Here is our target, an AMP-binding enzyme from Lachnospiraceae: MLRAHNYNEKYYVYIVDRKKDMINRGGEKIWCTDIEDEIQRIPGVKEVAVAGIPDAVYGEVAAAVVVAHPGTRLSREQIQDELKDRVARYKIPQKILFVDEIPKTPGLKVDKKHIRTMFGG

And here is our starting antibody Fv: VH: EVQLVESGGGLVQPGGSLRLSCAASGFTISGAYIHWVRQAPGKGLEWVASIRHSKGYTSYADSVKGRFTISADTSKNTAYLQMNSLRAEDTAVYYCARDKSLGDGYYDDNYDDDYWGQGTLVTVSS VL: DIQMTQSPSSLSASVGDRVTITCRASQSVLYSLAWYQQKPGKAPKLLIYSASKLQSGVPSRFSGSRSGTDFTLTISSLQPEDFATYYCQQTLTNGTFGQGTKVEIK

Predicted complex (target, then binder):
């Protein structure tokens, strides 16, 4: 399935390939892209990736890795506070790591397996 | 005990040069954000330059770009501000400061408080 | 550079008064805003970090708040030792300061 953003003058091809991008937090469904899009809009964020990580209580919870622009002094709390008005509380990642670059597969896609190991998974 | 000690201030003629030093103890400067902040007599605080040596990051206020250079020597645990083409409006007390950080982010270090040196006076006068 | 516009530039108040100082950022700085107190001949002292969080050892009469790009420092009951100049600083990028507010005790 192929994901596409809204393009103003073109037909849209919506191919939903979301089972790898969906987090099931105790029965609540979280689409990684929705969280990624909101974090990307925060001033100072260069790149973001959201993945599901194992959780003893909820089965799976949202976690984010963030690349900040070099001079930017973002914190986990600042990102979480900005999200409170933009997404439902259960979607807010409680674990956020800042990295120099987002791990990629040889195909240049986000390596969510690698990201999970960064959180101890 | 955290200490920042500025030195190298003095009287200099317009167009001259001066190098300020900020000797740090009680922490390692490489991973910290170190700032130079100046205050002209009777005036407010003005950020001048910042360095985070471990990330190769430097930044300068527009008023000093091209004239001032911030650097660090990690073997001496010291930051420097090289000031060239000095002008009368550069007359100020120059503070060296370490940033507060909560350690919940990208940064190498976690500091519960900021720290400011005592300041060193630079007078640019003919 | 992000500009920080602070107001008022000075004020006079009596002991016990509620004092409010504002600071506006030229663009979003999130919650990355600090407030400092400076007394003559001394280095600045951190009062509030992350817009609203009280630094350890600072009296609870000091508080900070954010509304978008507008930030407020409040002193709920002014004390004689609060005679000082106050500065905001954005700490998201480089660390630019507002112009300062001198608080004089009547």
């Amino acid at each position: 399935m192929l994901r596409a953003h809204n393009y103003n003058e073109k037909y849209y091809v919506y191919i939903v390939d979301r089972k790898k991008d969906m987090i099931n937090r105790g029965g609540e469904k979280i689409w990684c892209t929705d969280i990624e899009d909101e974090i990307q809009r925060i001033p100072g964020v260069k790149e973001v990736a959201v993945a599901g990580i194992p959780d003893a209580v909820y089965g799976e919870v949202a976690a984010a890795v963030v690349v900040a622009h070099p001079g930017t002094r973002l914190s986990r709390e600042q990102i979480q506070d900005e999200l409170k008005d933009r997404v439902a509380r259960y979607k807010i990642p409680q674990k956020i790591l800042f990295v120099d670059e987002i791990p990629k597969t040889p195909g240049l896609k986000v390596d969510k397996k690698h990201i999970r190991t960064m959180f101890g998974g | 005990e955290v200490q920042l000690v500025e030195s190298g201030g003095g009287l200099v003629q317009p167009g001259g040069s001066l190098r300020l030093s900020c000797a740090a103890s009680g922490f390692t400067i490489s991973g910290a954000y170190i700032h130079w902040v100046r205050q002209a007599p009777g005036k407010g605080l003005e950020w001048v330059a910042s360095i985070r040596h471990s990330k190769g990051y430097t930044s300068y206020a527009d008023s000093v770009k091209g004239r001032f250079t911030i650097s660090a020597d990690t073997s001496k645990n010291t930051a420097y501000l090289q000031m060239n083409s000095l002008r009368a409006e550069d007359t100020a007390v120059y503070y060296c400061a370490r940033d507060k950080s909560l350690g919940d982010g990208y940064y190498d270090d976690n500091y519960d408080d900021d720290y400011w040196g005592q300041g060193t006076l630079v007078t640019v006068s003919s | 550079d992000i500009q920080m516009t602070q107001s008022p530039s000075s004020l006079s108040a009596s002991v016990g008064d509620r004092v409010t100082i504002t600071c506006r950022a030229s663009q979003s700085v999130l919650y990355s805003l600090a407030w400092y107190q400076q007394k003559p001949g001394k280095a600045p002292k951190l009062l509030i970090y992350s817009a609203s969080k009280l630094q350890s050892g600072v009296p609870s009469r000091f508080s900070g708040s954010r509304s978008g790009t507008d930030f407020t420092l409040t002193i709920s009951s002014l004390q004689p030792e609060d005679f000082a100049t106050y500065y905001c600083q954005q700490t998201l990028t480089n660390g630019t300061f507002g112009q300062g507010t001198k608080v004089e005790i009547k």

The site spans a target loop from H69 to S75, the helix that follows it, and two neighbouring patches, I42 to G44 and F98 to D100. Binder residues carry H: or L: for the heavy or light chain, target residues have no prefix, and numbering is sequential along each chain. Nothing here has been made or tested; all structures and binding effects are predicted.

At the outset, R73 forms a salt bridge with H:D99 and hydrogen bonds with H:H35 and the backbone of CDR-L3. Along the helix, L:K53 pairs with E77 and L:R66 with E82. We compare each variant with the incumbent, the best design so far.

We begin with H:Y33A/H:G105M/L:L92D, and predicted binding deteriorates. H:Y33 normally lies against R73 and hydrogen-bonds to the P70 backbone, H:G105 grazes F98, and L:L92 bonds to R73 backbone to backbone. The variant finds no reliable pose. Losing the tyrosine ring could matter, but we cannot separate the swaps.

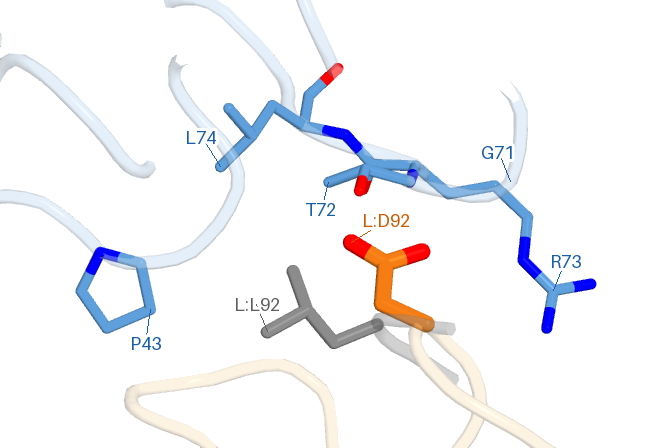
L:L92D overlaid on the earlier pose near P43 and R73, with the old side chain gray, the new one orange and target residues blue. These views use one predicted model apiece and draw its polar contacts as dashes; the discussion ignores those that don't recur across predictions.

The L:L92F variant should bind about as well as the incumbent. Phenylalanine keeps the backbone bond to R73 and adds packing against P43, T72 and L74. There is evidently room for a ring, though the extra contact brings no clear gain, and we keep the starting design.

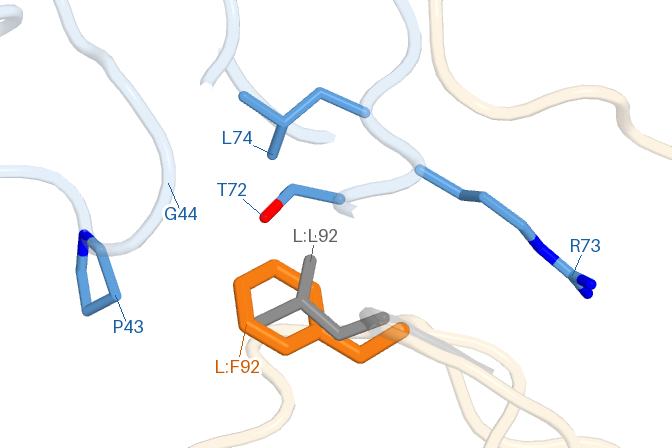
L:L92F among P43, T72, R73 and L74.

In the model, H:D104R seems to bind less strongly. The CDR-H3 aspartate rests on S75 close to the like charge of E77, so reversing it looks attractive, yet the placement becomes uncertain. Perhaps arginine is too long, or is repelled by nearby R76.

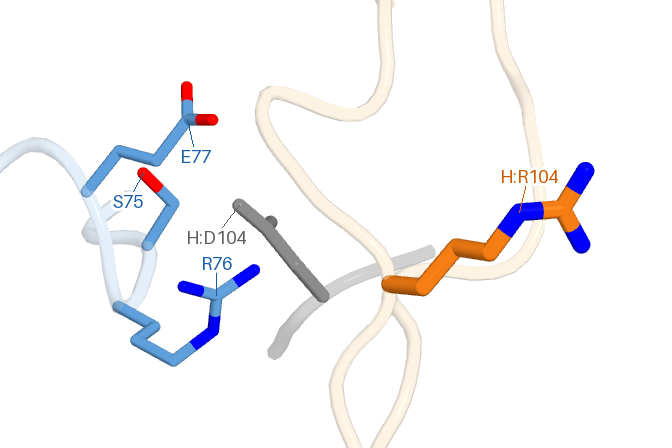
H:D104R beside S75, R76 and E77.

L:N94L is expected to weaken the complex. The asparagine only brushes R73, and with leucine no dependable pose emerges. So faint a contact does not explain the loss; this polar residue may help shape CDR-L3.

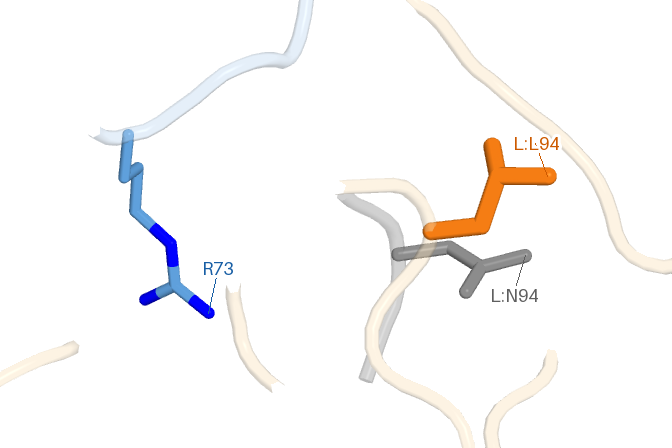
L:N94L near R73.

For predicted binding, H:Y33M/L:Y31L/L:L92V is harmful. Aliphatic side chains replace the rings lying on R73 and D81, while valine puts a branch beside the backbone bond to R73. Any of these could contribute, and the new contacts are unresolved.

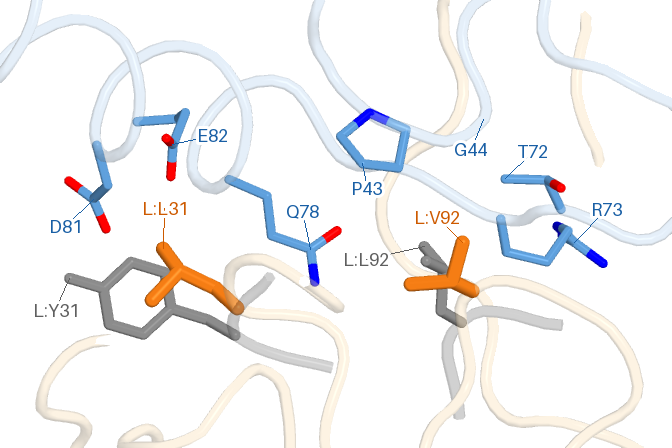
L:L92V and L:Y31L with P43, R73, Q78 and D81.

With L:L92E in place, computed binding is weaker than the incumbent's. Leucine's backbone bond to R73 gives way to an unsettled pose. Since phenylalanine fits against P43 and L74, I infer that this fairly nonpolar spot poorly compensates a charge for its lost water.

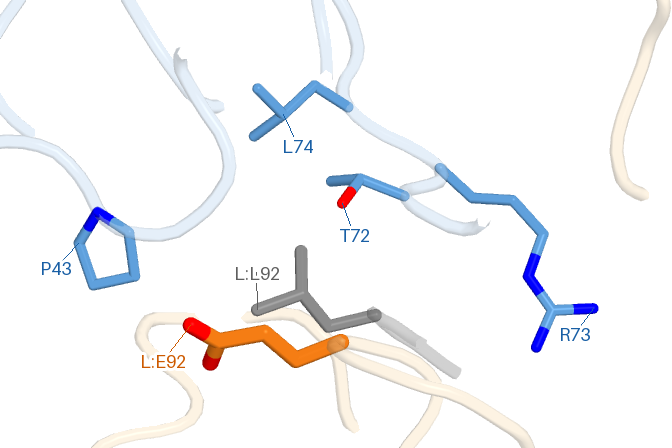
L:L92E overlaid on the earlier pose near P43, R73 and L74.

Now H:G103S/H:D112G/L:L92F: predicted binding declines. Neither heavy-chain position has a steady hold on the target, yet the variant cannot be placed with confidence. L:L92F is neutral alone, so suspicion falls on the CDR-H3 swaps, where removing one glycine and adding another could alter the loop's shape.

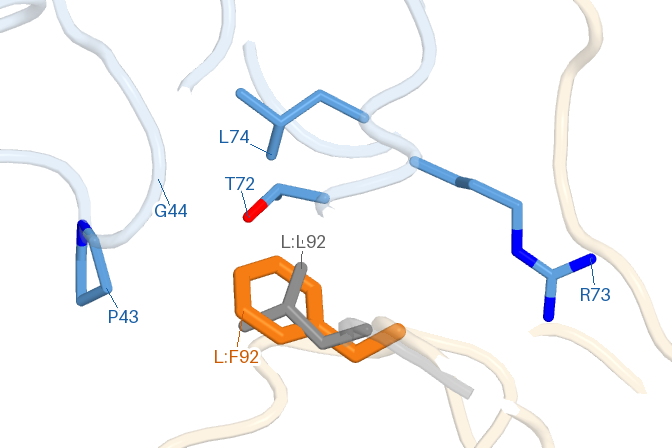
L:L92F with P43, G44, T72, R73 and L74.

The H:Y107F/L:L92Y/L:N94K variant should bind less tightly. H:Y107 and L:N94 both skim R73, and L:L92 bonds to its backbone. Lysine would bring a positive charge toward that arginine, but without a trustworthy pose, repulsion remains a guess.

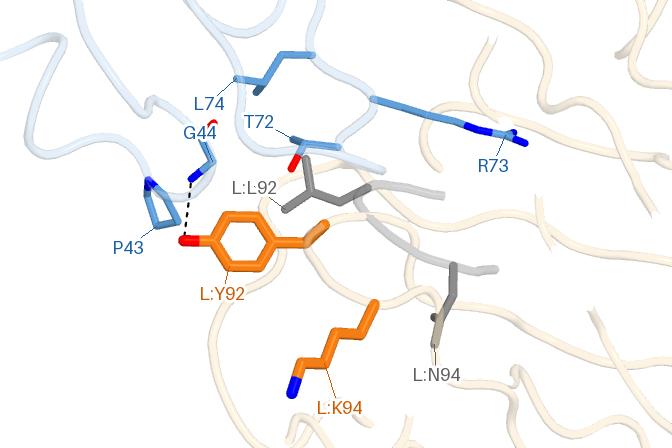
L:L92Y and L:N94K around P43, R73 and L74.

It seems from the prediction that H:Y33D/H:Y57L/H:Y107F binds less strongly. We give up the ring on R73, the ring on P70 and G71, and the hydroxyl of H:Y107. No clear arrangement replaces the old one. Aspartate could in principle pair with R73, but flat aromatic faces may suit this loop better.

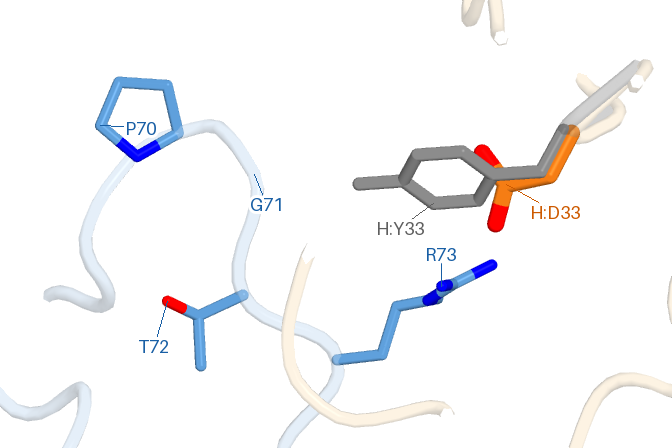
H:Y33D overlaid on the earlier pose beside P70, G71 and R73.

Note that L:L30I/L:Y31D/L:L92Y is expected to loosen the complex. In the incumbent, L:L30 nestles against I42, P43 and E82, and L:Y31 rests on D81. Aspartate there would set acid against acid, a plausible penalty, although the pose is unresolved and the other swaps may share the blame.

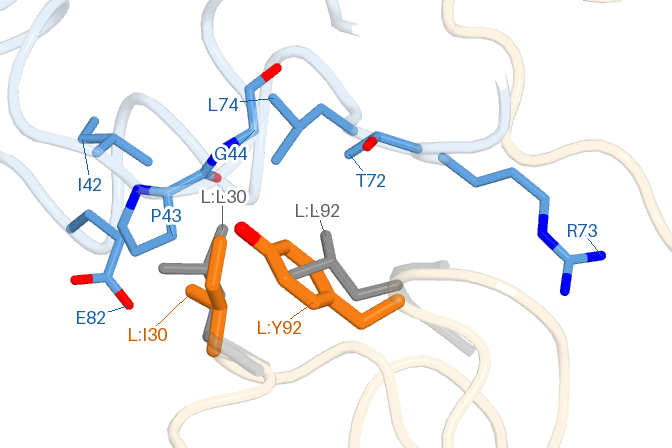
L:L92Y and L:L30I near I42, P43, L74 and E82.

For modelled binding, H:D104E/H:Y107F/L:S32P is detrimental. Glutamate lengthens the acid near E77, phenylalanine drops a hydroxyl, and proline removes the serine that hydrogen-bonds to Q78. Proline could also distort CDR-L1, but the prediction is too uncertain to show what gives way.

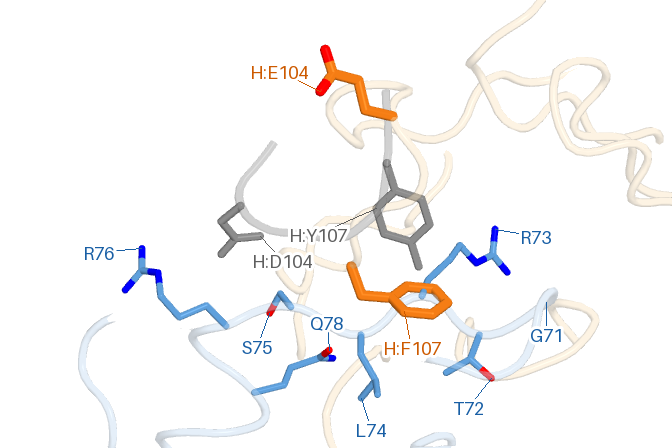
H:Y107F and H:D104E overlaid on the earlier pose near R73, S75 and R76.

With H:Y33L/L:L30K/L:G95Y in place, predicted binding is weaker. The ring on R73 goes, a charge replaces the leucine against I42 and P43, and a bulky residue replaces a glycine at the fringe of R73. Each could be costly, and we get no firm pose to decide among them.

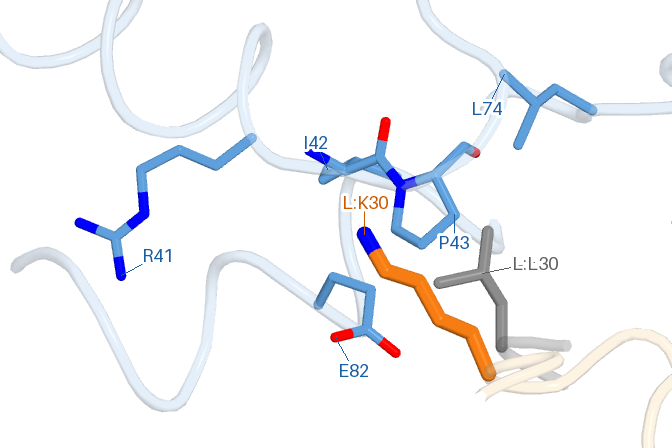
L:L30K overlaid on the earlier pose near R41, I42, P43 and E82.

Next comes H:Y33F/H:Y57F/H:Y107A: predicted binding holds steady. H:F33 loses the hydrogen bond to P70 but packs against G71 and R73, and H:F57 still covers P70 and G71. H:A107 falls out of steady contact, and H:Y106 leaves F98. This suggests that the rings at H:33 and H:57 matter more than their hydroxyls. The starting design remains the incumbent.

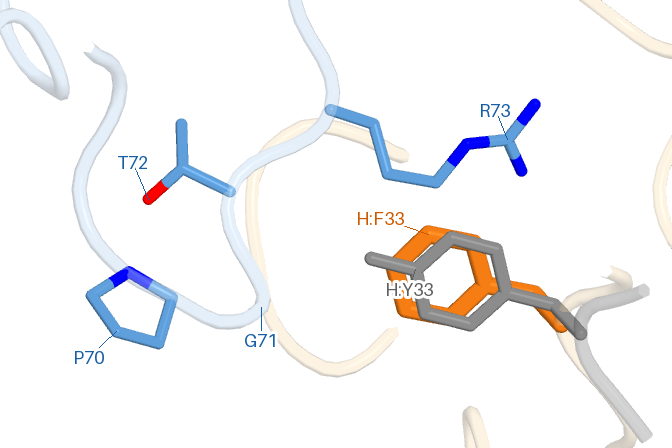
H:Y33F beside P70, G71, T72 and R73.

The H:G105Y variant should bind less tightly. Glycine just reaches F98, and tyrosine yields no convincing pose, let alone a stack of rings. CDR-H3 may need glycine's small size or flexibility here, which would also fit the earlier variant containing methionine.

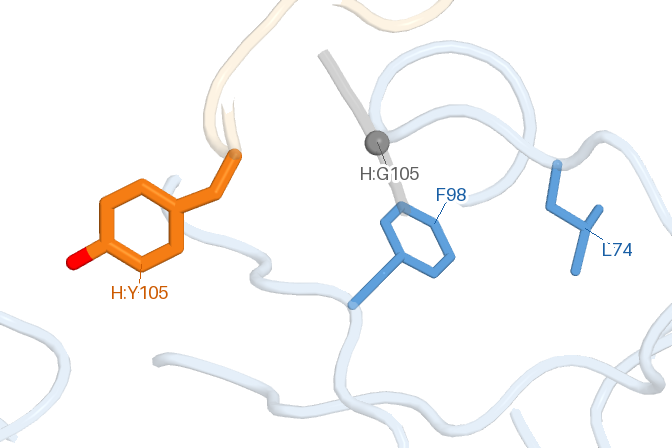
H:G105Y overlaid on the earlier pose near L74 and F98.

In the model, H:D109T/L:L92F/L:T93V seems to bind more strongly. L:F92 keeps the bond to R73 and packs against P43 and T72. Position L:93 trades its backbone bond to R73 for light contact along G71 to R73, while the backbone of L:N94 now bonds to that arginine. H:Y33 gains a hydrogen bond to the G71 backbone, and L:L30 reaches Q78.

Position H:109 makes no steady contact before or after. Because L:L92F is neutral alone, the gain probably needs at least one of its companions. We carry all three swaps forward.

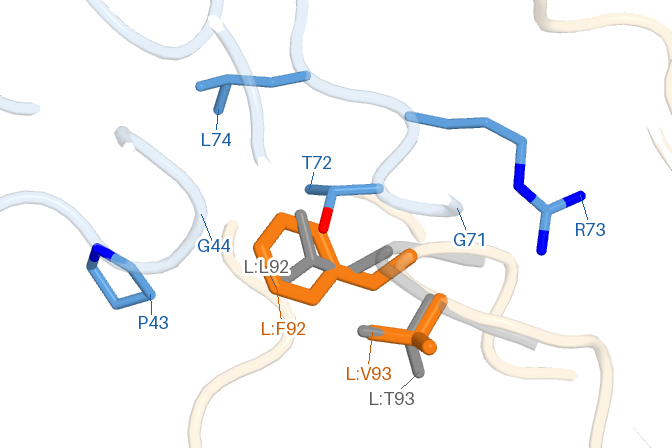
L:L92F and L:T93V with P43, G71, T72 and R73.

H:R52D, added to this new incumbent, is expected to strengthen the complex greatly. Neither arginine nor aspartate at this CDR-H2 position holds steady contact with the target, so the effect looks indirect. H:D104 gains a salt bridge with R76, H:Y106 packs against D100, and H:Y107 against P70. Meanwhile H:Y33 stops packing on G71, and H:K55 loses its salt bridge with D100.

The charge reversal may let CDR-H3 settle differently, or favor the approach of a loop bearing R73, though the contacts do not establish the cause. We keep this swap.

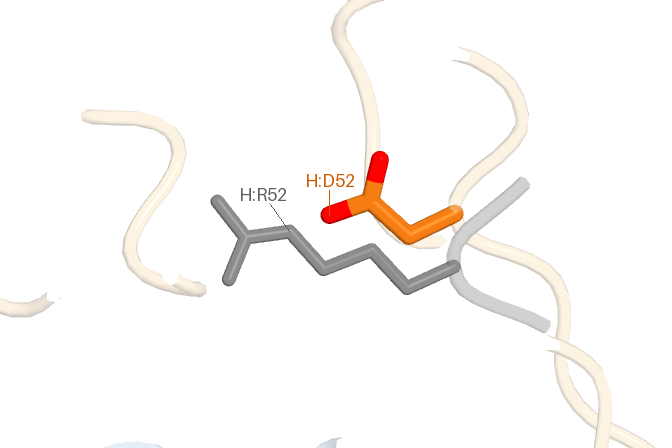
H:R52D, with no target residue close enough to be drawn.

Our best design therefore combines H:R52D/H:D109T/L:L92F/L:T93V. It has a confidently modelled interface and is predicted to bind far better than the start.

Here is its sequence: VH: EVQLVESGGGLVQPGGSLRLSCAASGFTISGAYIHWVRQAPGKGLEWVASIDHSKGYTSYADSVKGRFTISADTSKNTAYLQMNSLRAEDTAVYYCARDKSLGDGYYDTNYDDDYWGQGTLVTVSS VL: DIQMTQSPSSLSASVGDRVTITCRASQSVLYSLAWYQQKPGKAPKLLIYSASKLQSGVPSRFSGSRSGTDFTLTISSLQPEDFATYYCQQTFVNGTFGQGTKVEIK

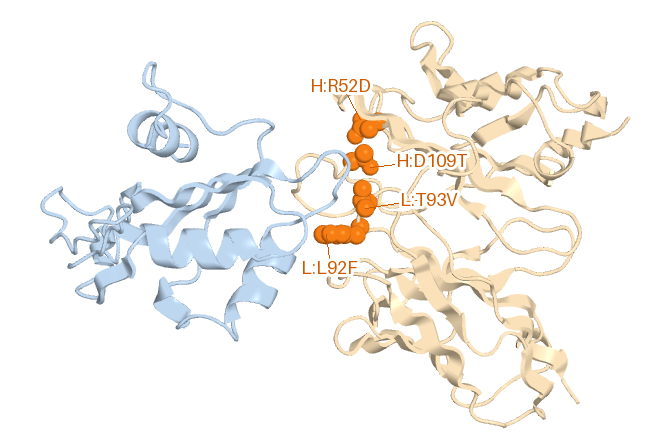
The final complex, with the target pale blue, the binder pale orange and side chains that differ from the start as orange spheres.

So what does this target want? The predictions favor surrounding R73 with an acid at H:99, an aromatic ring at H:33 and a backbone partner at L:92. They favor rings at H:57 and H:107 over P70 and G71, and at H:106 over F98 to D100. On the light chain, nonpolar L:L30, L:F92 and L:V93 cover the surface from I42 and P43 to T72 and L74. The helix takes polar partners: H:D104 for R76, L:S32 for Q78 and L:R66 for E82.

They disfavor an acid at L:92, arginine at H:104, leucine at L:94 and bulk at H:105. Losing the ring at H:33 also looks risky, though we only see that in combinations. And they favor aspartate over arginine at H:52, a reminder to look at charges just outside the contact surface.